Substitutions in a minibinder against an NB-ARC domain-containing protein

The target was an NB-ARC domain-containing protein from Brassicaceae.

Target sequence: MDEDPLQILEKLLHLKSVVLRYRSFDGRKMVCSKGGFPQLCNLGISLLYDLEEWIVEEGSMPCLRTLSIWYCEKLEELPEGLKYITSLKELKITDKNKEWKTKLVPGGESYHKVQHIPSVQLHYRGEE

Starting minibinder: DEIEEEEDSGGETLRLIRKDKNTVNVEITKKGKSISVEQDAPTPASIEELKKELKEAIKKIQN

The two are predicted to dock like this:
Amino acid sequence: MDEDPLQILEKLLHLKSVVLRYRSFDGRKMVCSKGGFPQLCNLGISLLYDLEEWIVEEGSMPCLRTLSIWYCEKLEELPEGLKYITSLKELKITDKNKEWKTKLVPGGESYHKVQHIPSVQLHYRGEE
Amino acid sequence: DEIEEEEDSGGETLRLIRKDKNTVNVEITKKGKSISVEQDAPTPASIEELKKELKEAIKKIQN
């Protein structure tokens, strides 16, 4: 099943929360389009094992307050467009991959994407 | 939370839980894969419209 769920769901104008769970999408790329998800406050993405690329266009998710990413093993970069989502107050990433802790802190290569977010919680859940 | 509605059709399960007078959560599950959404749906008509929209959306996502 390769249809991008975010491209479909973003057209449902009244959604306030969306959570994609265990292999709900098996493709490699998702896109949040300009003007999409106009009322969305919470987005959760978990266990999308084949997801490699996530693009967020400027103007998408203008009201988003919380973003959670759990165990998306092949997703190596957060979308550049997160820097435009000034409403975002909390980002949670839980993963077995420790590189998020180096990329998203001051001095990290991706810090510019998240420096506006008051709460960034990076958790390693590898049995320790 | 008590499940207010549960529908089974074509290998899909739709579960609706009312969170408060305005807000409902709907979870759609097929073959162990689930998507949850939440929005305002204060009236029975708004619930039926949401369910219809989600069923059409999930066909595109999971088919």

None of these binders was made or assayed, so all structures and binding effects are computed predictions.

The first mutant combined I35M, S36D, A57L and I61V. On the binder's fourth strand, Ile35 had packed against target Leu20 and Ser24, while Ser36 hydrogen-bonded to Arg21 and the Val19 backbone. On its helix, Ala57 had grazed target Ile8 and Leu9, and Ile61 had covered both, along with Pro5. Together the substitutions lowered predicted affinity sharply. Asp36 formed a salt bridge with Arg21 and Leu57 packed on Ile8 and Leu9, but Met35 lost Ser24 and Val61 kept only Ile8. The lost packing may have outweighed the gains.

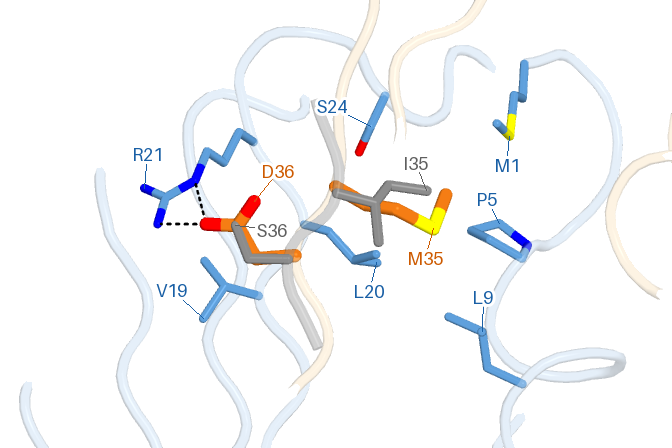
I35M and S36D near target Val19, Leu20, Arg21 and Ser24, with old side chains gray, new ones orange and target residues blue. Throughout, dashed lines are the polar contacts of just the one model drawn; some don't hold up in repeat predictions, and the text doesn't count them.

The next mutant carried E2D, E27Y, Q39K and N63Q. Binder Glu27, on the third strand, had formed a salt bridge with target Arg21, and Gln39 had rested on His14 and Leu15; the loop residues Glu2 and Asn63 touched little or nothing. In the prediction, this variant looked like a far worse binder than the starting design. It had no reliable bound arrangement. Removing an acid beside Arg21 and adding a base near target Lys16 were plausible causes, but neither was isolated.

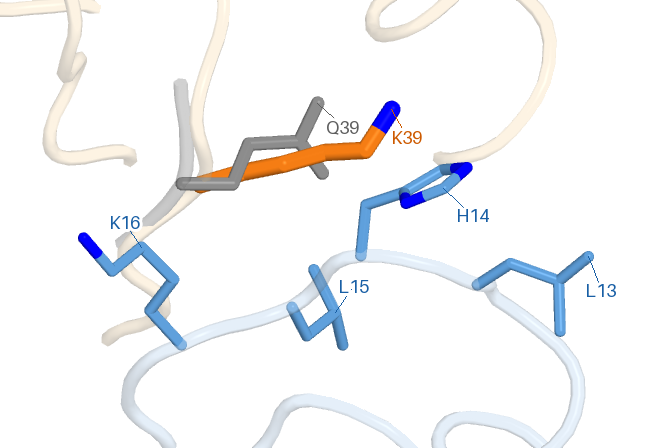
Q39K beside target His14, Leu15 and Lys16.

E27Q, S34I, I35N and N63M again altered the binder's partner for Arg21 and its terminal residue. They also replaced Ser34, whose backbone paired with that of target Arg21, and Ile35, which lay on Leu20. When modeled, the set appeared to impair binding severely. No dependable complex emerged. A polar asparagine would be expected to suit Leu20 poorly, although its share of the damage was unknown.

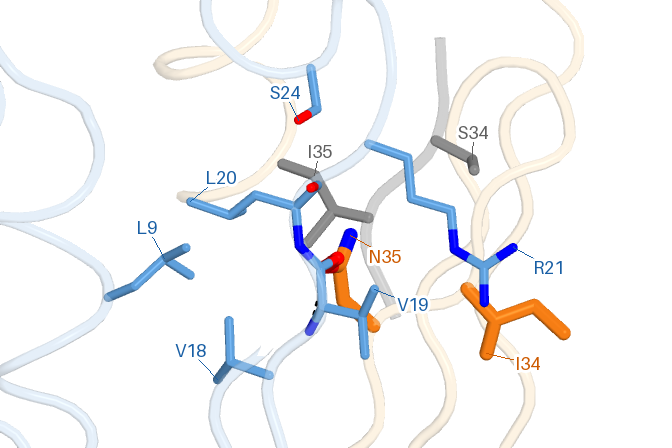
I35N and S34I near target Val19, Leu20, Arg21 and Ser24.

E38R reversed a charge on the binder's fourth strand, where Glu38 had made backbone hydrogen bonds with target Lys16 and Ser17 and packed on the serine. The effect was a drop in predicted affinity. Arg38 kept these contacts, while binder Ile61 slipped off Leu9. The local contacts did not explain the result, though a positive charge near Lys16 may have been unfavorable.

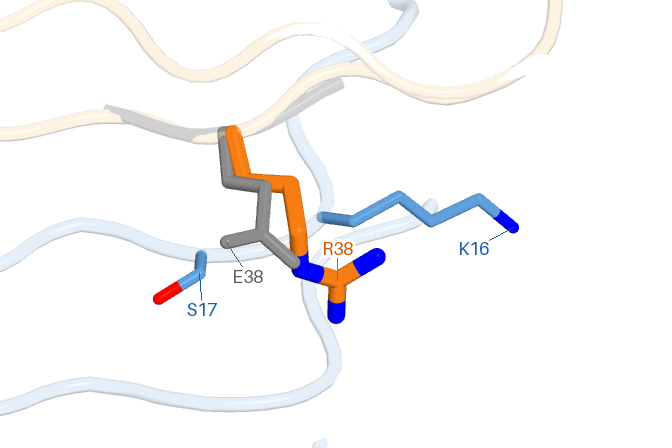
E38R beside target Lys16 and Ser17.

D40E lengthened binder Asp40, which had formed a salt bridge with target Lys16 farther along the same strand. The variant was predicted to bind much more weakly than the starting design. It could not be placed on the target with confidence. Since the charge was unchanged, the length or flexibility of the side chain presumably mattered.

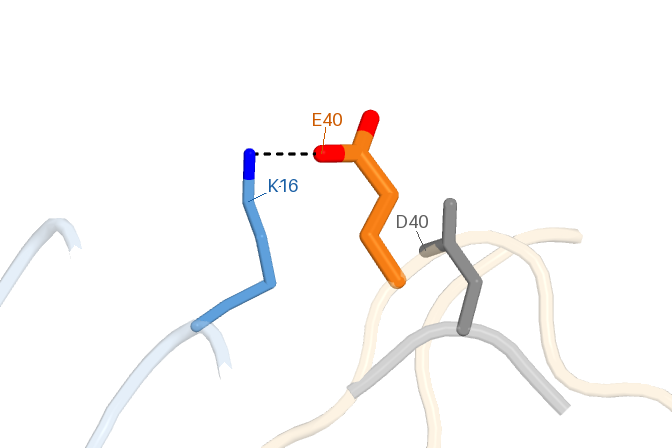
D40E beside target Lys16.

K33Q neutralized Lys33, at the other end of that binder strand, which had packed on target Arg23 and formed a salt bridge with Asp26. In the model, this appeared to impair binding. Gln33 packed on Arg23 and Ser24 and hydrogen-bonded to the Arg23 backbone, but the salt bridge disappeared, as did the hydrogen bond from binder Ser36 to Arg21. Neutral contacts evidently did not replace the charge pair.

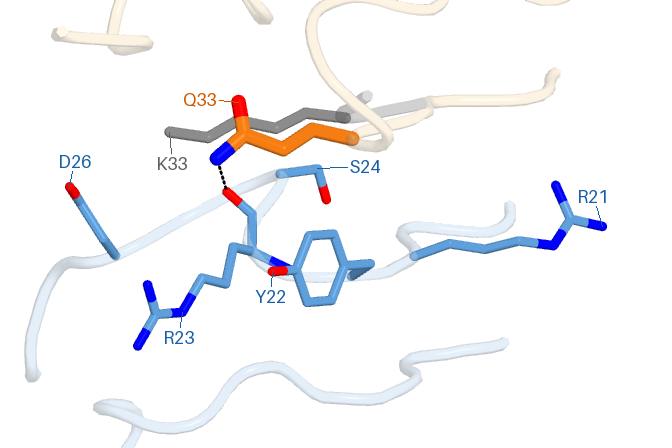
Binder substitution K33Q among target Arg23, Ser24 and Asp26.

A57I enlarged the binder's helical Ala57, which had only brushed target Ile8 and Leu9. This raised predicted affinity, and the mutant became the best design so far. Ile57 packed on both residues and binder Lys60 gained a salt bridge with Glu3, although Ile61 withdrew from Pro5, Ile8 and Leu9. The branched hydrocarbon probably filled space against the target's helix that a methyl group had left open.

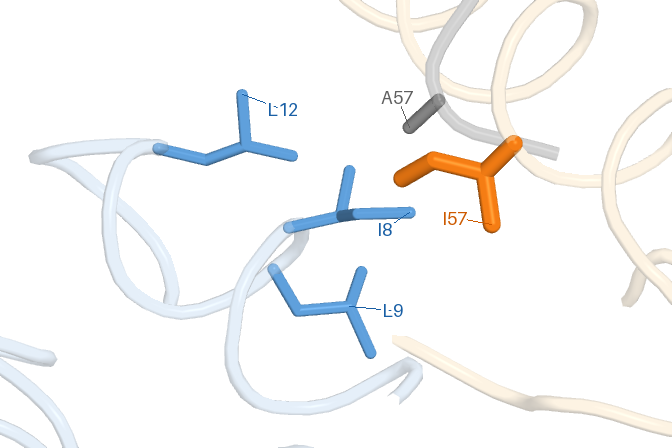
A57I facing target Ile8, Leu9 and Leu12.

On this background came E27D, K33H, I35M and K60R. The original binder residues had engaged target Arg21, Asp26, Leu20 with Ser24, and Glu3 with Ile8, respectively. The variant looked far weaker in the prediction than the best design so far. Arg60 preserved the lysine's contacts, but the shorter Asp27 no longer reached Arg21 and Met35 lost Ser24. His33 bonded to the backbone of Tyr22 and Arg23 while giving up Asp26. The lost salt bridges were likely contributors.

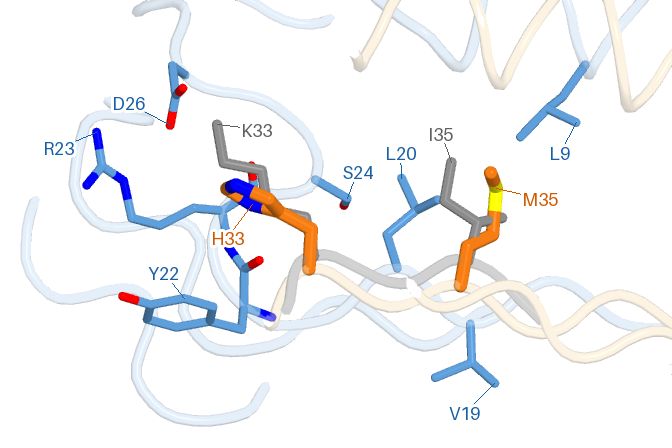
K33H and I35M near target Leu20, Tyr22, Arg23, Ser24 and Asp26.

E53Q removed the charge from Glu53, a binder helix residue lying against target Leu12. Modeled binding appeared to suffer. Gln53 nevertheless packed on both Ile8 and Leu12, and new contacts formed elsewhere, including one between binder Ile57 and Pro5. The contacts offered no explanation, and showed that touching more of the target need not improve a design.

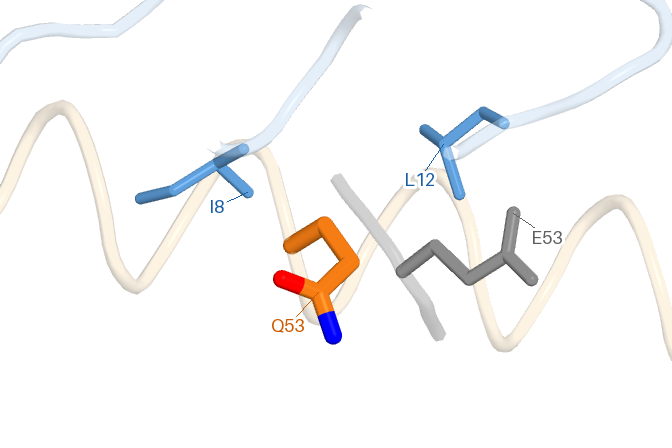
E53Q beside target Ile8 and Leu12.

I57S put a small polar residue where binder Ile57 had packed on target Ile8 and Leu9. Predicted affinity fell steeply. Ser57 scarcely reached Ile8, and binder Ile61 regained Pro5. Taken with the alanine and isoleucine results, this suggested that the site rewarded nonpolar bulk.

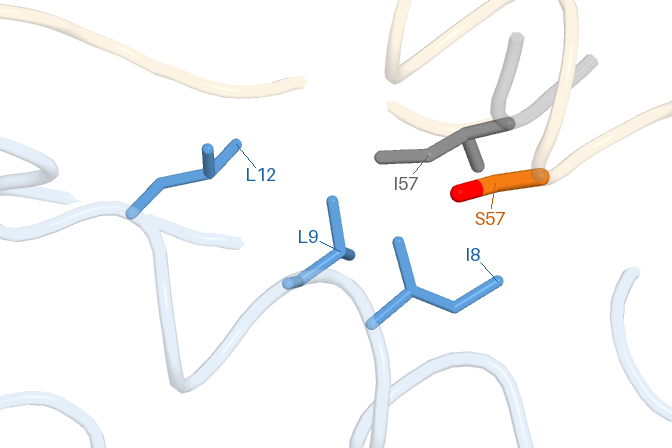
I57S facing target Ile8, Leu9 and Leu12.

K60H replaced the binder's helical Lys60, which had paired with target Glu3 and packed on Ile8. This variant was predicted to be a much poorer binder than the best design so far. His60 touched Met1 instead, and binder Ser36 lost its hydrogen bond to Arg21, despite added packing elsewhere. Histidine, shorter and mostly uncharged, probably could not reproduce the lysine's combination of reach and charge.

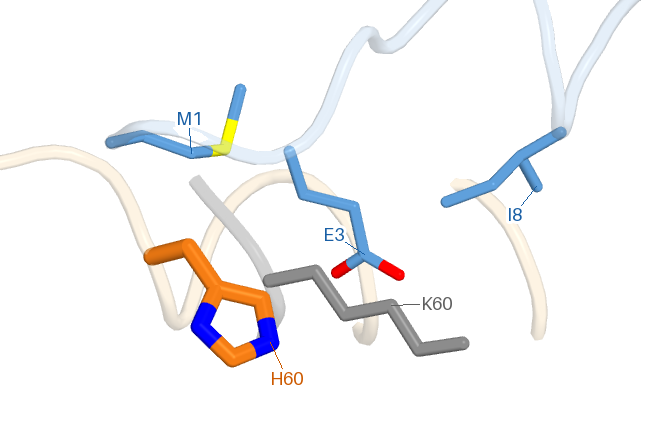
K60H near target Met1, Glu3 and Ile8.

The next mutant combined I35Y, E38S, D40Y and E53W, at binder positions that had contacted target Leu20, Ser17, Lys16 and Leu12, respectively. The modeled combination appeared to impair binding greatly. No trustworthy pose was found. The aromatic rings may have crowded the interface, but the substitutions could not be judged separately.

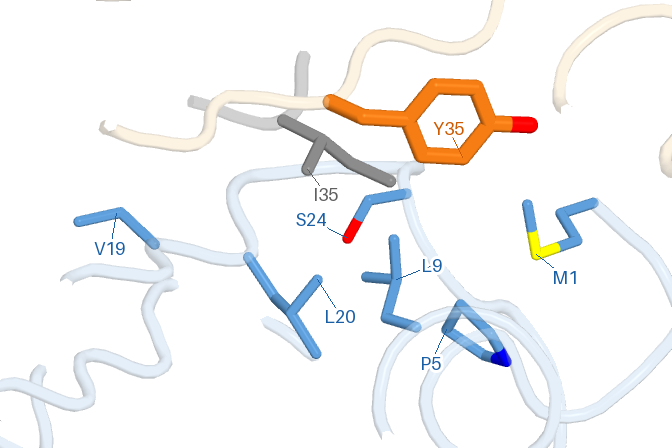
I35Y near target Leu9, Val19, Leu20 and Ser24.

I35W alone enlarged the binder residue packed against target Leu20 and Ser24. The result was a large loss of predicted affinity. Trp35 retained both contacts, but the salt bridges from binder Glu27 to Arg21 and from Lys60 to Glu3 were lost. The bulky ring may have shifted the binder enough to disturb both its sheet and its helix.

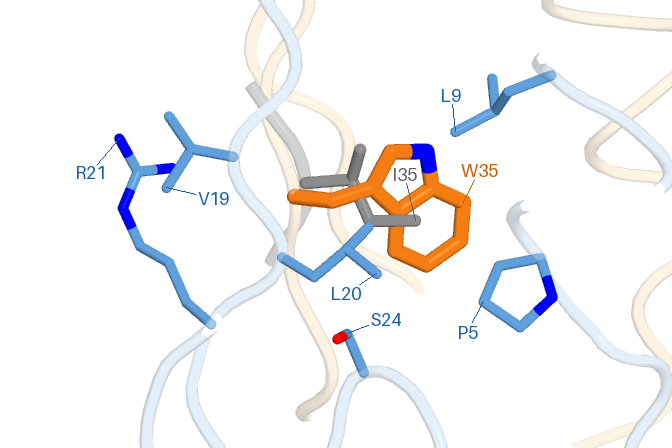
I35W near target Leu9, Leu20, Arg21 and Ser24.

S36D, E38I, E53W and Q62Y were then combined. Binder Ser36 and Glu38 had paired with the target's strand at Val19 and Ser17, Glu53 had lain on Leu12, and Gln62 had grazed Asp2 and Asp26. By prediction, the variant was far inferior to the best design so far. Its position on the target was unresolved. S36D and E53W had each appeared in an earlier unfavorable mutant, but neither had been examined alone.

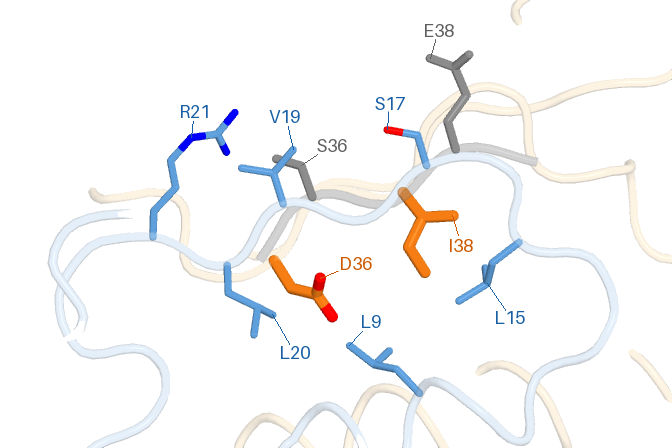
E38I and S36D, laid onto the earlier design's pose, near target Ser17, Val19 and Arg21.

Another mutant carried K33R, E49K, E53A and I61A. Binder Lys33 had engaged target Arg23 and Asp26. On the helix, Glu49 had made no lasting contact, Glu53 had rested on Leu12, and Ile61 now barely reached Ser24. The modeled set appeared to enhance binding, and all four substitutions were carried forward in the new best design so far.

Arg33 kept the Asp26 salt bridge, packed on Tyr22 and Arg23, and bonded to the Arg23 backbone, despite the nearby like charge. Lys49 took over Leu12 as Ala53 receded, and Ala61 settled on Ser24. Binder Val37 gained Val18, Ile57 gained Pro5, and Asp40 exchanged its Lys16 salt bridge for a backbone bond with His14. The alanines may have let the helix sit closer, but no single substitution could be credited.

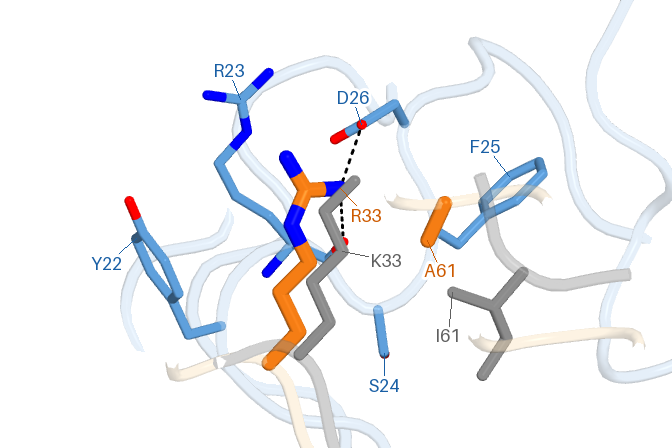
K33R and I61A near target Tyr22, Arg23, Ser24 and Asp26.

I35E, L50V, I57M and A61G followed. Binder Ile35 had packed on target Leu20 and Ser24, Ile57 on Pro5, Ile8 and Leu9, and Ala61 on Ser24, while Leu50 had skimmed Leu9, Leu12 and Leu15. These substitutions greatly reduced predicted affinity. The model gave no credible complex. A charge against Leu20 and a helix-weakening glycine were both possible causes.

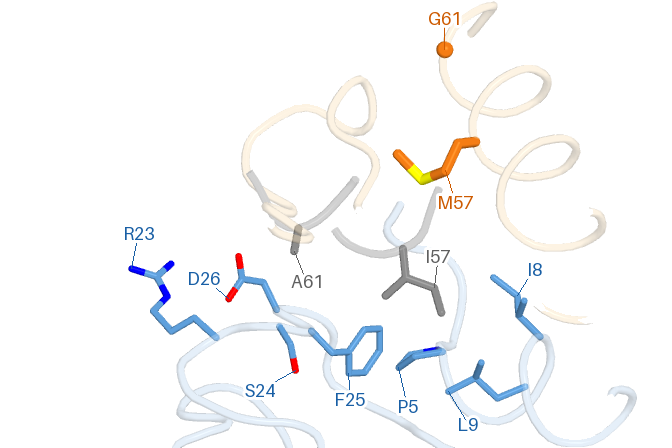
I57M and A61G, laid onto the earlier design's pose, near target Pro5, Ile8, Leu9 and Ser24.

R15K altered Arg15, on the binder's second strand, which had no persistent contact with the target. The variant's predicted binding looked neither better nor worse, and the substitution was not kept. Lys15 also stayed clear of the target. Binder Lys60 lost its salt bridge with Glu3, suggesting that this bond alone did not account for the K60H result.

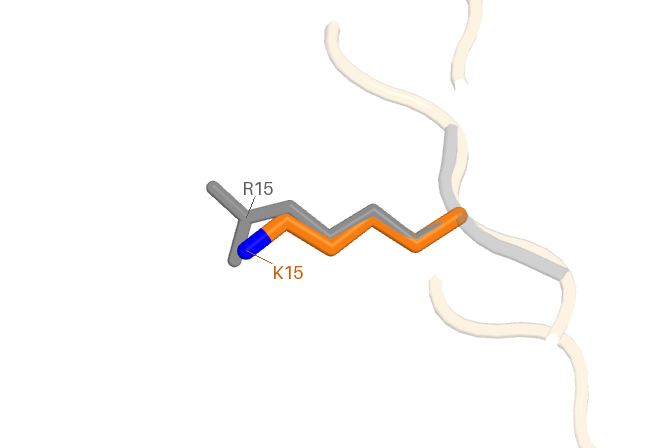
R15K, with no target residue near enough to be drawn.

N25Y replaced Asn25, on the binder's third strand, which likewise lacked a steady partner. Modeled binding appeared essentially unaffected, and the asparagine was retained. Tyr25 found no partner either, while binder Asp40 recovered its salt bridge with Lys16 and Val37 lost Val18. The ring was probably tolerated because it lay outside the interface.

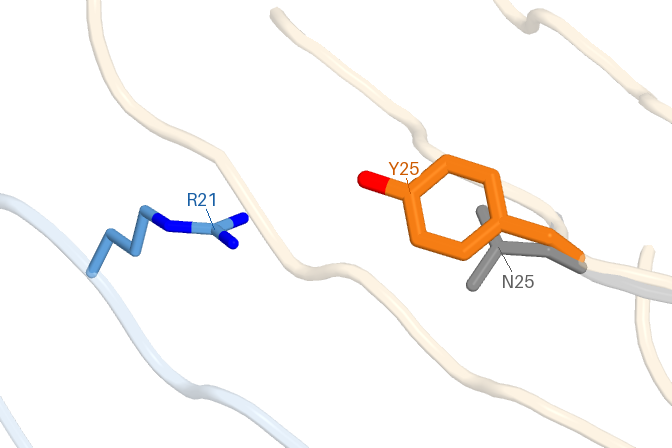
N25Y near target Arg21.

S34G removed the side chain of binder Ser34, which had paired through its backbone with target Arg21. Predicted affinity stayed about the same, and the design was left as it was. Gly34 made the same hydrogen bond, presumably because that interaction needed no side chain.

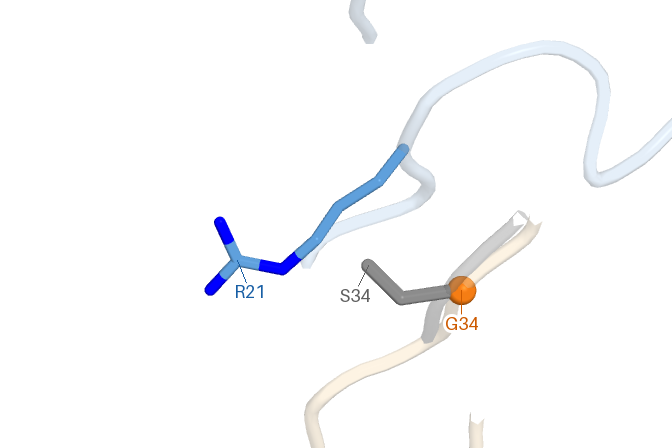
S34G beside target Arg21.

The best design overall therefore contained K33R, E49K, E53A, A57I and I61A. It had a confidently modeled interface and was predicted to bind better than the starting minibinder.

Final sequence: DEIEEEEDSGGETLRLIRKDKNTVNVEITKKGRSISVEQDAPTPASIEKLKKALKEIIKKAQN

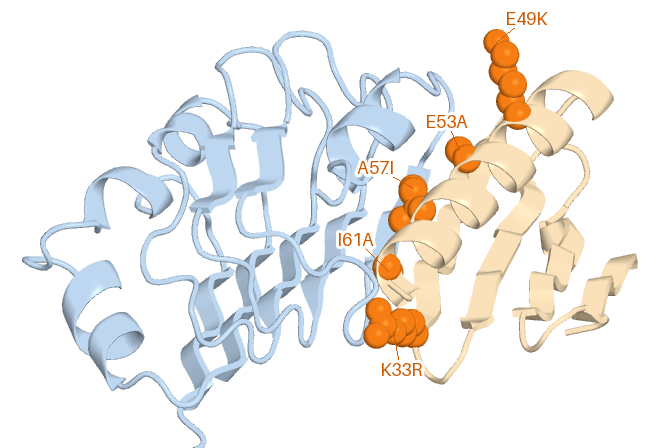
The final complex, with the target pale blue, the binder pale orange and side chains that differ from the start as orange spheres.

The predictions favored a binder that paired its fourth strand with the target from His14 to Arg21, through the backbone at positions 34, 36, 38 and 40, and laid its helix against Pro5, Ile8, Leu9 and Leu12. The clearest side-chain preferences were for a branched nonpolar residue at binder position 57 and a moderately sized one at 35, against Leu20. Long basic residues suited position 33, near target Asp26, and position 60, near Glu3. Glu38 and Asp40 were best left in place, whereas Lys49, Ala53 and Ala61 were supported only together with Arg33, and positions 15, 25 and 34 tolerated the single changes tried.

The predictions argued against tryptophan at binder position 35, serine at 57, glutamine at 33 or 53, histidine at 60, arginine at 38 and even the conservative glutamate at 40.